Student: What is the target here? I have its sequence and the starting binder's, each numbered from one along its own chain.
The target: MGLLINGEEVLTDEYGYLIHSSDWHENIATVIAEEEAITLVKDHWHVIYLLRNFYQQYHKTPPIRILVNQLAVQIGSEKANSLYLNNLFPKGVLKQASKLAGLPRPARCM
The starting binder: PSEEEEVDEYIEKALEELKKVDAKDDKAWDKVDDEFDAEFYELFPDDDEAILKFYKRVAEVRKQ

Predicted complex (target, then binder):
Amino acid sequence: MGLLINGEEVLTDEYGYLIHSSDWHENIATVIAEEEAITLVKDHWHVIYLLRNFYQQYHKTPPIRILVNQLAVQIGSEKANSLYLNNLFPKGVLKQASKLAGLPRPARCM
Amino acid sequence: PSEEEEVDEYIEKALEELKKVDAKDDKAWDKVDDEFDAEFYELFPDDDEAILKFYKRVAEVRKQ
């Protein structure tokens, strides 16, 4: 399977997750978002980069509670909550955000 | 014992088991790591500092 970005094929698995996380760039996230029926706004990008940074440090996907706490640093604790994250990623916060971030399919979908 | 002491004891237990795994064998490593990660969450569900400490310690051991 693959995505075609500027004439270059980027490999994905059958669920749309990148085979090689190092191939990721923002245009790939935009193409994946169209498939996921998500219109990317600023806070989607905040979450995407939080996940990529966490994965670089820990080689893991954070639990939702930790993601919310880290997001609150950027957008404020009144706005950063699990309901807001579910609105941003209606089919599963970690599932959809990891796909958009070019990270492996999460073992925990919390 | 305090929760902090229980967390530290659990982390050391998990690290001792992970050190027995060949760090070059990603499947074996992830299997053991995922099992401790799941139990950690059940034992200390509201302790964000504890789980980040665990993740940091695991990452440090894996690099060795």
């Amino acid at each position: 399977m693959g995505l075609l970005i500027n004439g270059e094929e980027v490999l994905t698995d059958e669920y749309g997750y990148l085979i090689h996380s190092s191939d990721w760039h923002e245009n790939i996230a935009t193409v994946i978002a169209e498939e996921e029926a998500i219109t990317l706004v600023k806070d989607h990008w905040h979450v995407i980069y939080l996940l990529r940074n966490f994965y670089q440090q820990y080689h893991k996907t954070p639990p939702i509670r930790i993601l919310v706490n880290q997001l609150a640093v950027q957008i404020g604790s009144e706005k950063a909550n699990s309901l807001y994250l579910n609105n941003l990623f209606p089919k599963g916060v970690l599932k959809q955000a990891s796909k958009l971030a070019g990270l492996p399919r999460p073992a925990r979908c919390m | 014992p305090s929760e902090e002491e229980e967390v530290d004891e659990y982390i050391e237990k998990a690290l001792e088991e992970l050190k027995k795994v060949d760090a070059k064998d990603d499947k074996a490593w992830d299997k053991v790591d995922d099992e401790f990660d799941a139990e950690f969450y059940e034992l200390f569900p509201d302790d964000d500092e504890a789980i980040l400490k665990f993740y940091k310690r695991v990452a440090e051991v894996r690099k060795q």

Tutor: It is a sulfurtransferase from Gammaproteobacteria, possibly just one domain of it, and the binder is a 64-residue minibinder. No binding has been measured for anything we discuss: the structures and the effects are all computed.

Student: What does the site look like?

Tutor: It mixes grease and positive charge. The target's Phe54, Tyr58 and Ile66 offer a hydrophobic surface, with Lys60, Arg65 and Arg108 around it. In the starting model, the binder's helix 2 sends Asp33 and Asp37 to the target's Lys60, while helix 3 lays Ile51, Leu52 and Tyr55 over the greasy part. Binder Asp48, also on helix 3, pairs with the target's Arg65.

Student: Take Asp48→Glu with Arg62→Asp, both on helix 3. Asp48 has a salt bridge to the target's Arg65, a hydrogen bond to Asn69 and contact with Ile66; Arg62 only grazes His59. Would you expect the pair to destabilise the complex?

Tutor: Yes, the complex is likely destabilised, so the working design stays as it is. The model gives no dependable placement for either new side chain. Glu keeps the charge but is longer, which may upset a close fit; Arg62→Asp also flips a charge, so the blame can't be divided.

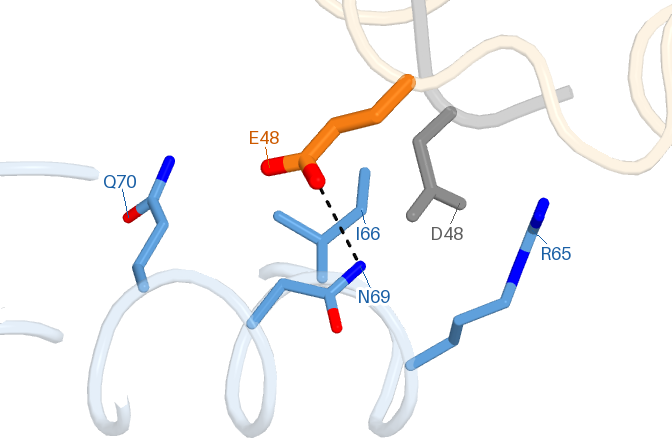
Close-up of Asp48→Glu, old side chain gray and new one orange, with the target's Arg65, Ile66, Asn69 and Gln70 in blue. In every panel, a dashed line is a polar contact in that particular model; a bond that most other predictions lack is treated as absent in the text.

Student: Next, Pro45→Gln and Tyr55→Gln. Pro45, in the loop before helix 3, makes a backbone hydrogen bond to the target's Arg65; Tyr55 lies against Phe54, Tyr58 and Lys60. True or false: the binder is now predicted to bind less well than the working design?

Tutor: True, and by a large margin in the prediction. The working design is unchanged. No reliable new contacts can be read. A plausible reason is that Gln55 puts a polar side chain where an aromatic one covered greasy surface, though Pro45 changes too.

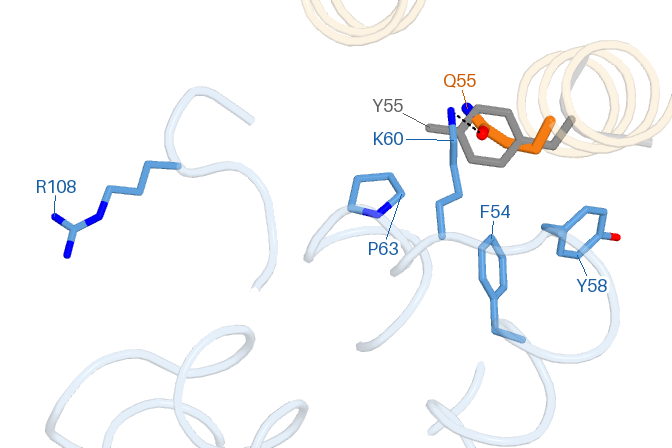
Close-up of Tyr55→Gln with the target's Phe54, Tyr58, Lys60, Pro63 and Arg108.

Student: What about Tyr55→Arg with Arg62→Ala? Tyr55 still covers the target's Phe54, Tyr58 and Lys60, and Arg62 grazes His59. Does this variant bind the target more tightly than the working design does?

Tutor: No, less tightly, by prediction, and it is set aside. Again the modelled interface is too uncertain to list contacts. Arg55 would bring positive charge towards the target's Lys60, a likely source of repulsion, but the two replacements aren't separated.

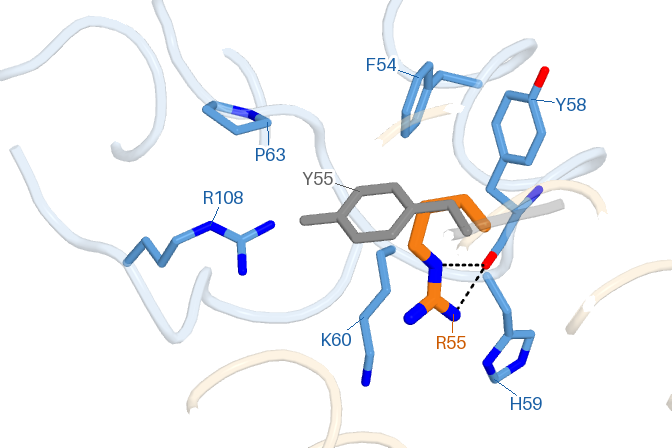
Close-up of Tyr55→Arg with the target's Phe54, Tyr58, His59, Lys60, Pro63 and Arg108.

Student: Now Tyr41→Leu on helix 2 and Ala59→Leu on helix 3. Tyr41 rests on the target's Met110, and Ala59 only brushes Gln57. Is the pair likely to make the binder stickier toward the target?

Tutor: Yes, likely stickier, and this becomes the working design. Leu41 now sits against the target's Pro63, and Leu59 covers Tyr58 and His59. The larger greasy side chain at 59 probably helps by burying more surface, but the pair shares the credit.

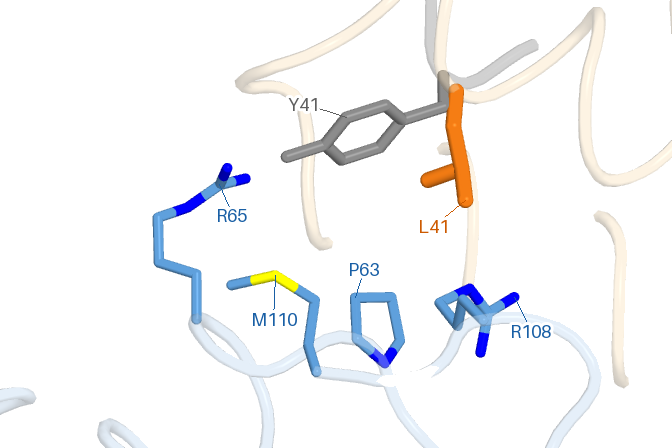
Close-up of Tyr41→Leu with the target's Pro63, Arg65, Arg108 and Met110.

Student: From there, Asp46→Arg in the loop and Leu52→Ile on helix 3. Asp46 has only slight contact with the target's Arg65; Leu52 nestles against Phe54, Tyr58 and Ile66. Does this reduce binding to the target?

Tutor: No, binding is predicted to hold, but with no gain the working design stays. Ile52 touches the same three target residues, as expected for a side chain of equal size and greasiness. Arg46 is still marginal, and binder Tyr55 loses a hydrogen bond to the target's Arg108 at no visible cost.

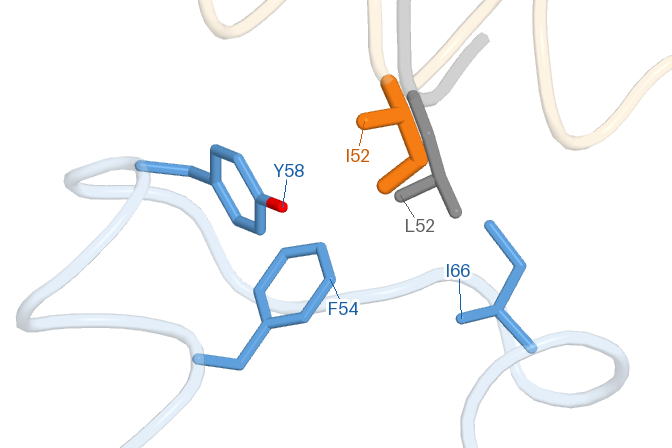
Close-up of Leu52→Ile with the target's Phe54, Tyr58 and Ile66.

Student: Asp37→Leu and Asp48→Ala remove two acids. In the working design, Asp37 pairs with the target's Arg108, and Asp48 with Arg65, while also touching Ile66 and hydrogen-bonding to Asn69. Would you expect this to destabilise the binder–target complex?

Tutor: Yes, the complex is likely destabilised, and severely. The working design stands. No trustworthy contacts emerge for Leu37 or Ala48. Two negative charges facing a positive surface are gone, which probably hurts, though the trial can't say which loss matters more.

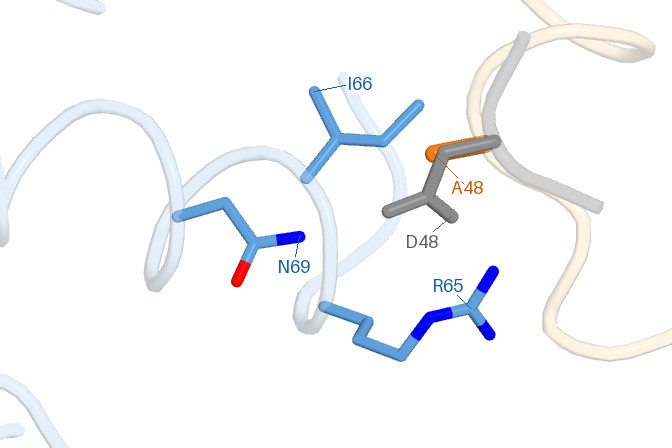
Close-up of Asp48→Ala, laid onto the earlier design's pose, with the target's Arg65, Ile66 and Asn69.

Student: Suppose Asp48 becomes Gln instead, alongside Pro45→Gln. Asp48 has the contacts you just heard, and Pro45 its backbone hydrogen bond to the target's Arg65. True or false: the binder is now predicted to bind less well than the working design?

Tutor: False; it is predicted to bind just as well, though not better, so nothing is carried forward. Gln48 gives up the salt bridge but keeps Ile66 and the hydrogen bond to Asn69, perhaps enough to compensate. Gln45 has only a faint contact with Arg65, and binder Tyr55 loses its hydrogen bond to Arg108.

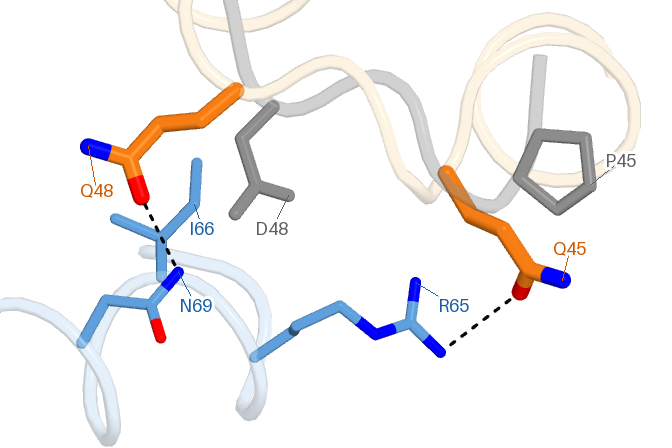
Close-up of Asp48→Gln and Pro45→Gln with the target's Arg65, Ile66 and Asn69.

Student: Leu59→Lys and Lys63→Gln, then. Leu59 covers the target's Tyr58 and His59; Lys63, further along helix 3, has no steady partner. Does this variant bind the target more tightly than the working design does?

Tutor: No, just as tightly, as far as the model can tell, and the working design is kept. Lys59 stays on Tyr58 and His59, adds Gln57, and its side chain hydrogen-bonds to the target's backbone at Gln56 and Gln57. Its long chain can probably offer both greasy contact and polarity. Gln63 still touches nothing steadily.

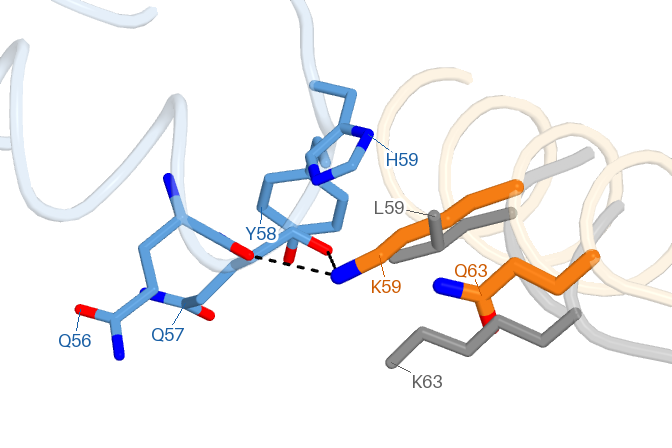
Close-up of Leu59→Lys and Lys63→Gln with the target's Gln56, Gln57, Tyr58 and His59.

Student: How about larger aromatics: Leu52→Phe and Lys56→Trp? Leu52 lies on the target's Phe54, Tyr58 and Ile66, and Lys56 on Tyr58. Is this likely to make the binder stickier toward the target?

Tutor: No, likely much less sticky, so the working design is unchanged. The model can't settle where either ring goes. Two bulky side chains may simply be too large for the space, but which one does the harm is unknown.

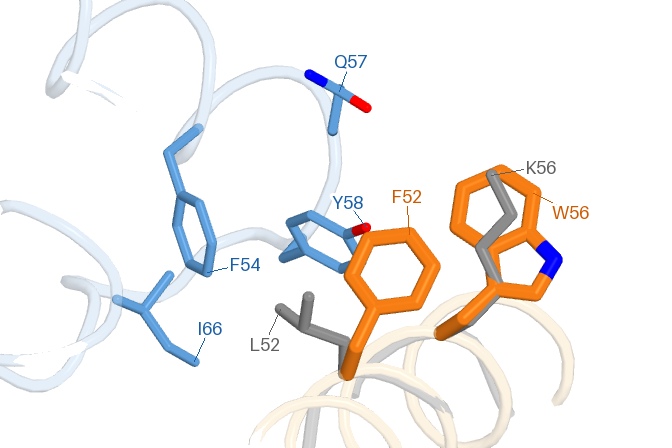
Close-up of Leu52→Phe and Lys56→Trp, laid onto the earlier design's pose, with the target's Phe54, Gln57, Tyr58 and Ile66.

Student: Asp37→Glu and Asp47→Asn look gentler. Asp37 pairs with the target's Arg108, and Asp47, in the loop, only skims Arg65. Does this reduce binding to the target?

Tutor: No, it is predicted to increase it, and the variant becomes the working design. Glu37 now pairs with the target's Lys60, so the acid keeps a positive partner. Asn47 still only skims Arg65, and Tyr55's hydrogen bond to Arg108 disappears. One salt bridge swapped for another doesn't clearly explain the gain.

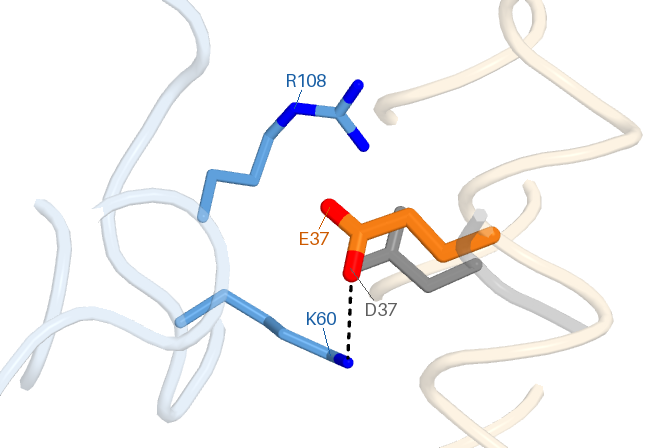
Close-up of Asp37→Glu with the target's Lys60 and Arg108.

Student: With that in place, consider Asp33→Lys and Tyr55→Met. Asp33 has a salt bridge to the target's Lys60; Tyr55 covers Phe54, Tyr58, Lys60 and Pro63. Would you expect them to destabilise the complex?

Tutor: Yes, the complex is likely destabilised, by a wide margin, and the working design stays. The new contacts can't be read with confidence. Lys33 would set positive against positive at the target's Lys60, a likely problem, but Met55 comes with it and isn't tested alone.

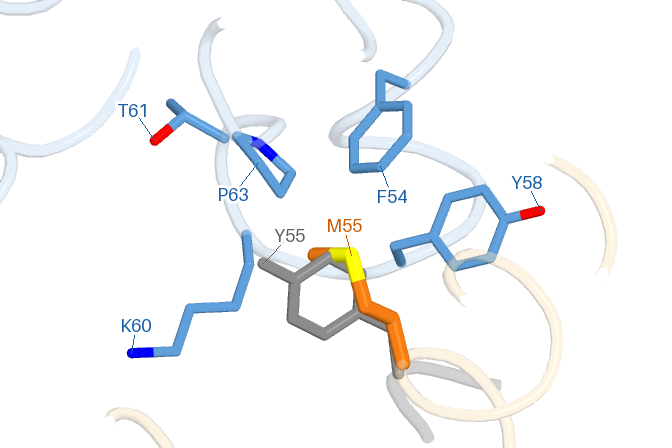
Close-up of Tyr55→Met with the target's Phe54, Tyr58, Lys60, Thr61 and Pro63.

Student: Asp34→Ser on helix 2 and Lys56→Ile on helix 3: Asp34 barely reaches the target's Lys60 and Ala107, and Lys56 lies along Tyr58. True or false: the binder is now predicted to bind less well than the working design?

Tutor: False; it is predicted to bind just as well, and the working design is retained. Ile56 still covers Tyr58, which may be why little changes. Ser34 has no steady contact, and Glu37's salt bridge to the target's Lys60 is missing from this model.

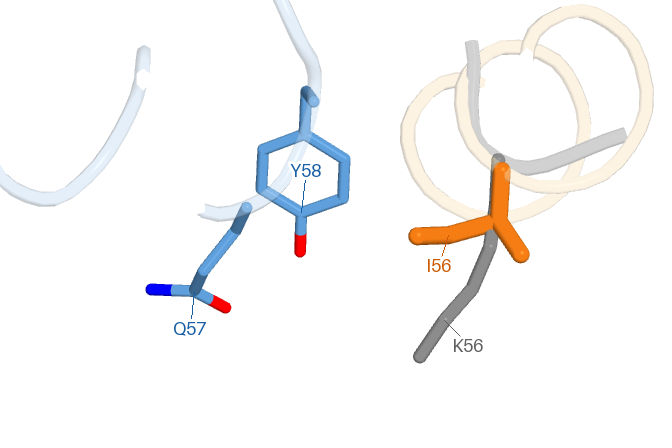
Close-up of Lys56→Ile with the target's Gln57 and Tyr58.

Student: Back to Tyr55, this time as Ile, with Lys63→Leu. Tyr55 touches the target's Phe54, Tyr58, Lys60 and Pro63; Lys63 touches nothing steadily. Does this variant bind the target more tightly than the working design does?

Tutor: Yes, more tightly, by prediction, and it becomes the working design. Ile55 keeps Tyr58, Lys60 and Pro63 but gives up Phe54, and Leu63 still has no steady target contact. The side chain at 55 stays greasy, yet the contacts alone don't account for an improvement.

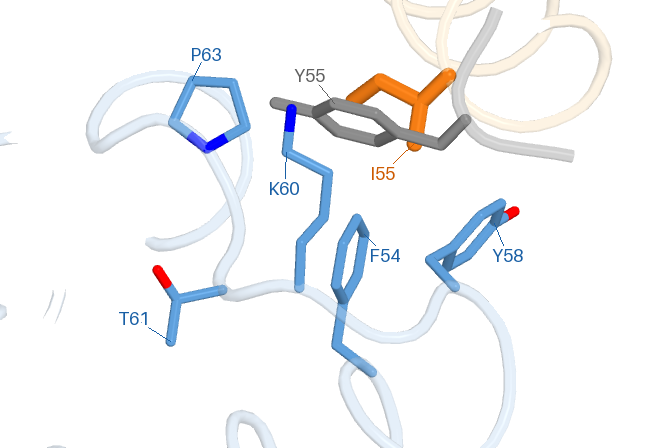
Close-up of Tyr55→Ile with the target's Phe54, Tyr58, Lys60, Thr61 and Pro63.

Student: Ile51→Val and Val61→Leu, both on helix 3, are small swaps. Ile51 sits on the target's Ile66, and Val61 has no steady contact. Are they likely to make the binder stickier toward the target?

Tutor: Yes, likely stickier, and the pair is carried forward in the working design. Val51 stays on Ile66, Leu61 still touches nothing steadily, and binder Leu41 now also lies against the target's Arg65. That extra contact may contribute, but neither replacement can be credited alone.

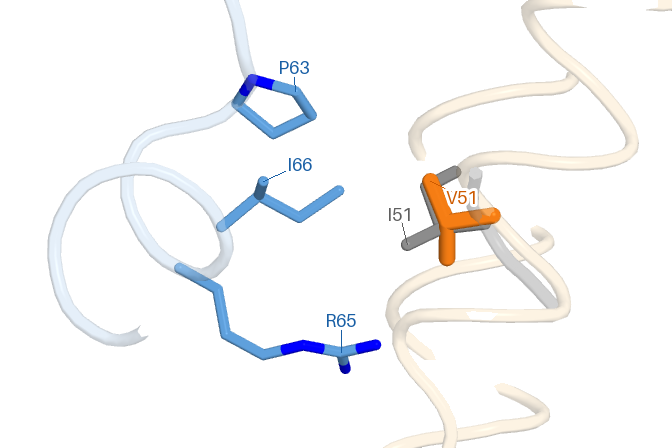
Close-up of Ile51→Val with the target's Pro63, Arg65 and Ile66.

Student: Glu9→Ala on helix 1 and Lys31→Ala on helix 2 concern residues with no steady target contact. Do they reduce binding to the target?

Tutor: No, binding is predicted to hold, and the working design stays. Neither alanine gains a contact. With nothing at the interface lost or won, a flat result is unsurprising.

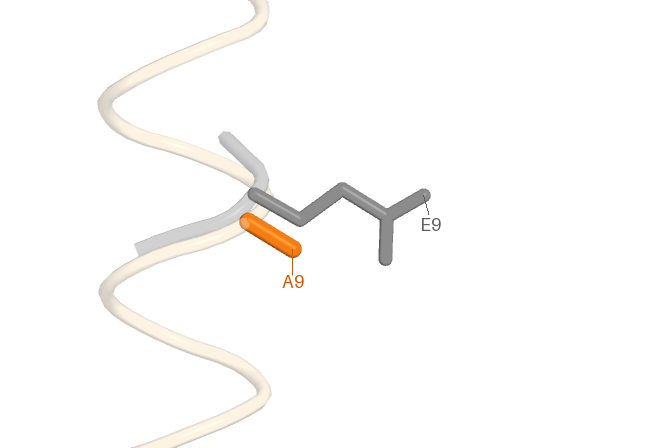
Close-up of Glu9→Ala, with no target residue near enough to be drawn.

Student: Leu41→Val with Asp48→Gln, then. Leu41 touches the target's Pro63 and Arg65 and makes a backbone hydrogen bond to Arg65; Asp48 has its salt bridge there, plus Ile66 and Asn69. Would you expect this to destabilise the complex?

Tutor: Yes, the complex is likely destabilised, and badly, so the working design is untouched. Val41 has no steady target contact, and binder Phe44 loses its backbone hydrogen bond to Arg65. Gln48 keeps Ile66 and Asn69. Gln48 was tolerated in an earlier background, so suspicion falls on the shorter Val41, without proof.

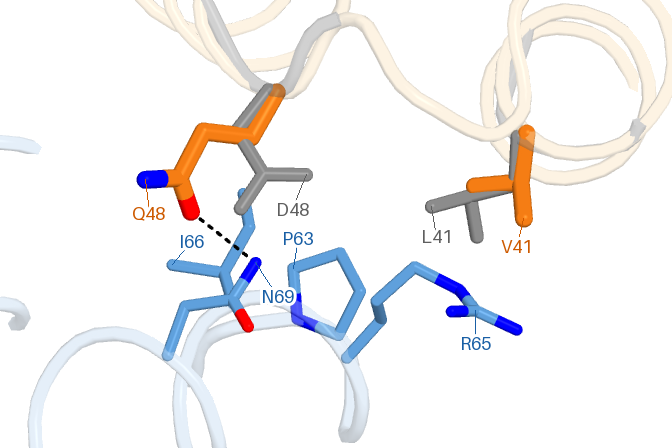
Close-up of Leu41→Val and Asp48→Gln with the target's Pro63, Arg65, Ile66 and Asn69.

Student: Asp33→Met and Leu59→Asn next. Asp33 pairs with the target's Lys60, and Leu59 covers Tyr58 and His59. True or false: the binder is now predicted to bind less well than the working design?

Tutor: True, and the predicted drop is large; the working design remains. Met33 still touches Lys60 but has no charge to pair with it, a likely part of the loss. Asn59 still meets Tyr58 and His59, while binder Val51 loses the target's Ile66. The two replacements remain entangled.

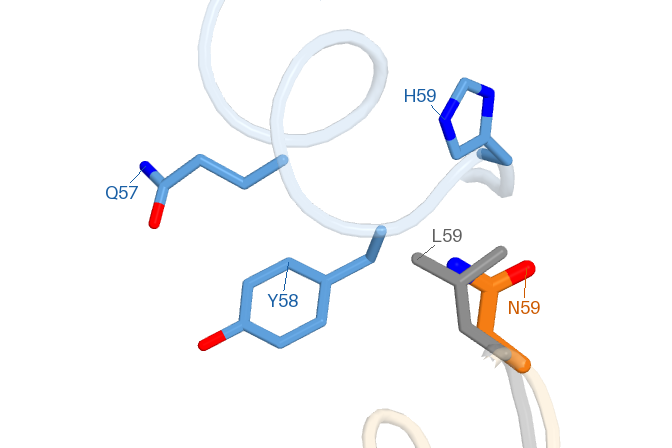
Close-up of Leu59→Asn with the target's Gln57, Tyr58 and His59.

Student: And Asp48→Asn with Leu52→Ala? Asp48 holds the target's Arg65, Ile66 and Asn69, and Leu52 covers Phe54, Tyr58 and Ile66. Does this variant bind the target more tightly than the working design does?

Tutor: No, far less tightly, according to the prediction, and it is dropped. The modelled interface is too unsure to describe. Ala52 is much smaller than Leu and probably leaves greasy surface uncovered; losing the charge at 48 may add to that.

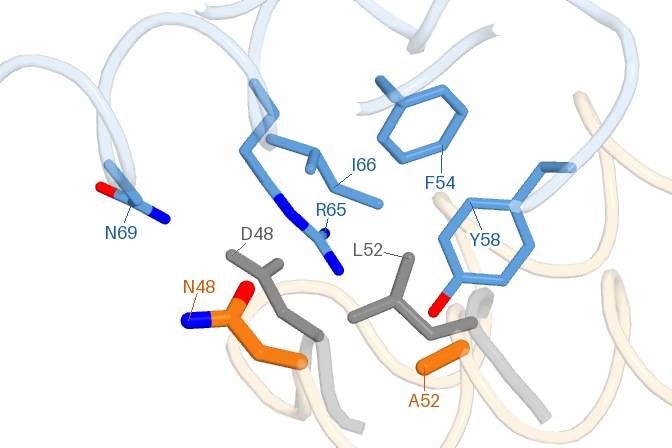
Close-up of Leu52→Ala and Asp48→Asn, laid onto the earlier design's pose, with the target's Phe54, Tyr58, Arg65, Ile66 and Asn69.

Student: Phe44→His and Pro45→Asp are neighbours in the loop, and both make backbone hydrogen bonds to the target's Arg65. Is this pair likely to make the binder stickier toward the target?

Tutor: No, likely less sticky, and the working design stays. Both backbone hydrogen bonds to Arg65 survive, so the listed contacts don't explain the loss.

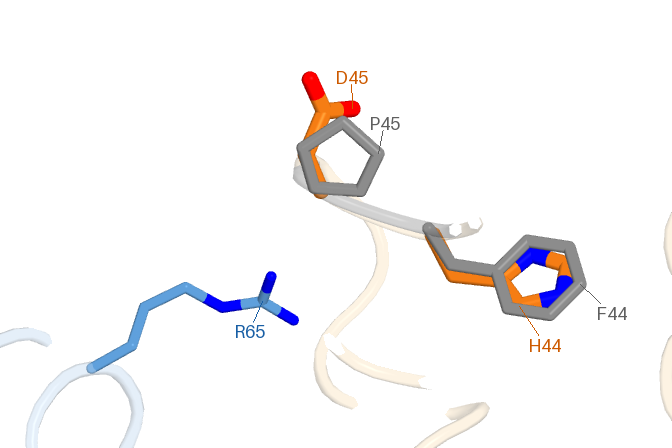
Close-up of Phe44→His and Pro45→Asp with the target's Arg65.

Student: So which design comes out on top?

Tutor: The one that gained Ile51→Val and Val61→Leu, on top of the earlier accepted replacements. It is predicted to bind far better than the starting binder, through a confidently modelled interface.
The final binder: PSEEEEVDEYIEKALEELKKVDAKDDKAWDKVDDEFEAEFLELFPDNDEAVLKFIKRVLELRLQ

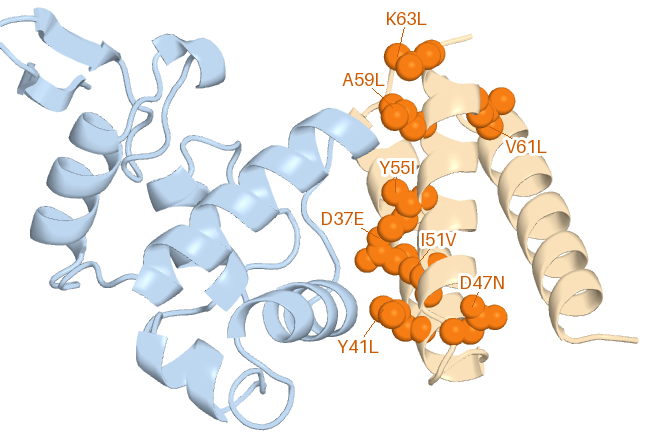
The whole final complex, target pale blue and binder pale orange, with side chains that differ from the start shown as orange spheres.

Student: What does this target want from a binder?

Tutor: The predictions favor acids on helix 2 facing the target's positive patch. Asp33 pairs with Lys60, and both variants that remove its charge fall far behind, though each carries a second change. At 37, Glu does well, reaching Lys60 and Arg108 in the final model.

Student: And the greasy part?

Tutor: They favor medium-sized hydrophobic side chains there. Leu or Ile suits 52, over Phe54, Tyr58 and Ile66; the variants with Ala or Phe do much worse. Val serves at 51 against Ile66, Leu at 41 against Pro63 and Arg65, and Ile at 55 against Tyr58, Lys60 and Pro63. Polar Gln or charged Arg at 55 appears only in losing pairs, and so does Met, so greasiness alone is no guarantee.

Student: Where is there more freedom?

Tutor: At 59, Leu and Lys look interchangeable over Tyr58 and His59; at 56, Lys and Ile do over Tyr58, while Trp appears in a heavy loss. Asp is the safest choice at 48, facing Arg65 and Asn69: Gln holds in one pairing, but the variants with Glu, Ala or Asn all lose ground. The loop at 44 and 45 is best left alone, since its one double replacement is predicted to hurt even with the backbone hydrogen bonds intact. Most replacements came in pairs, so treat these as leanings, not rules.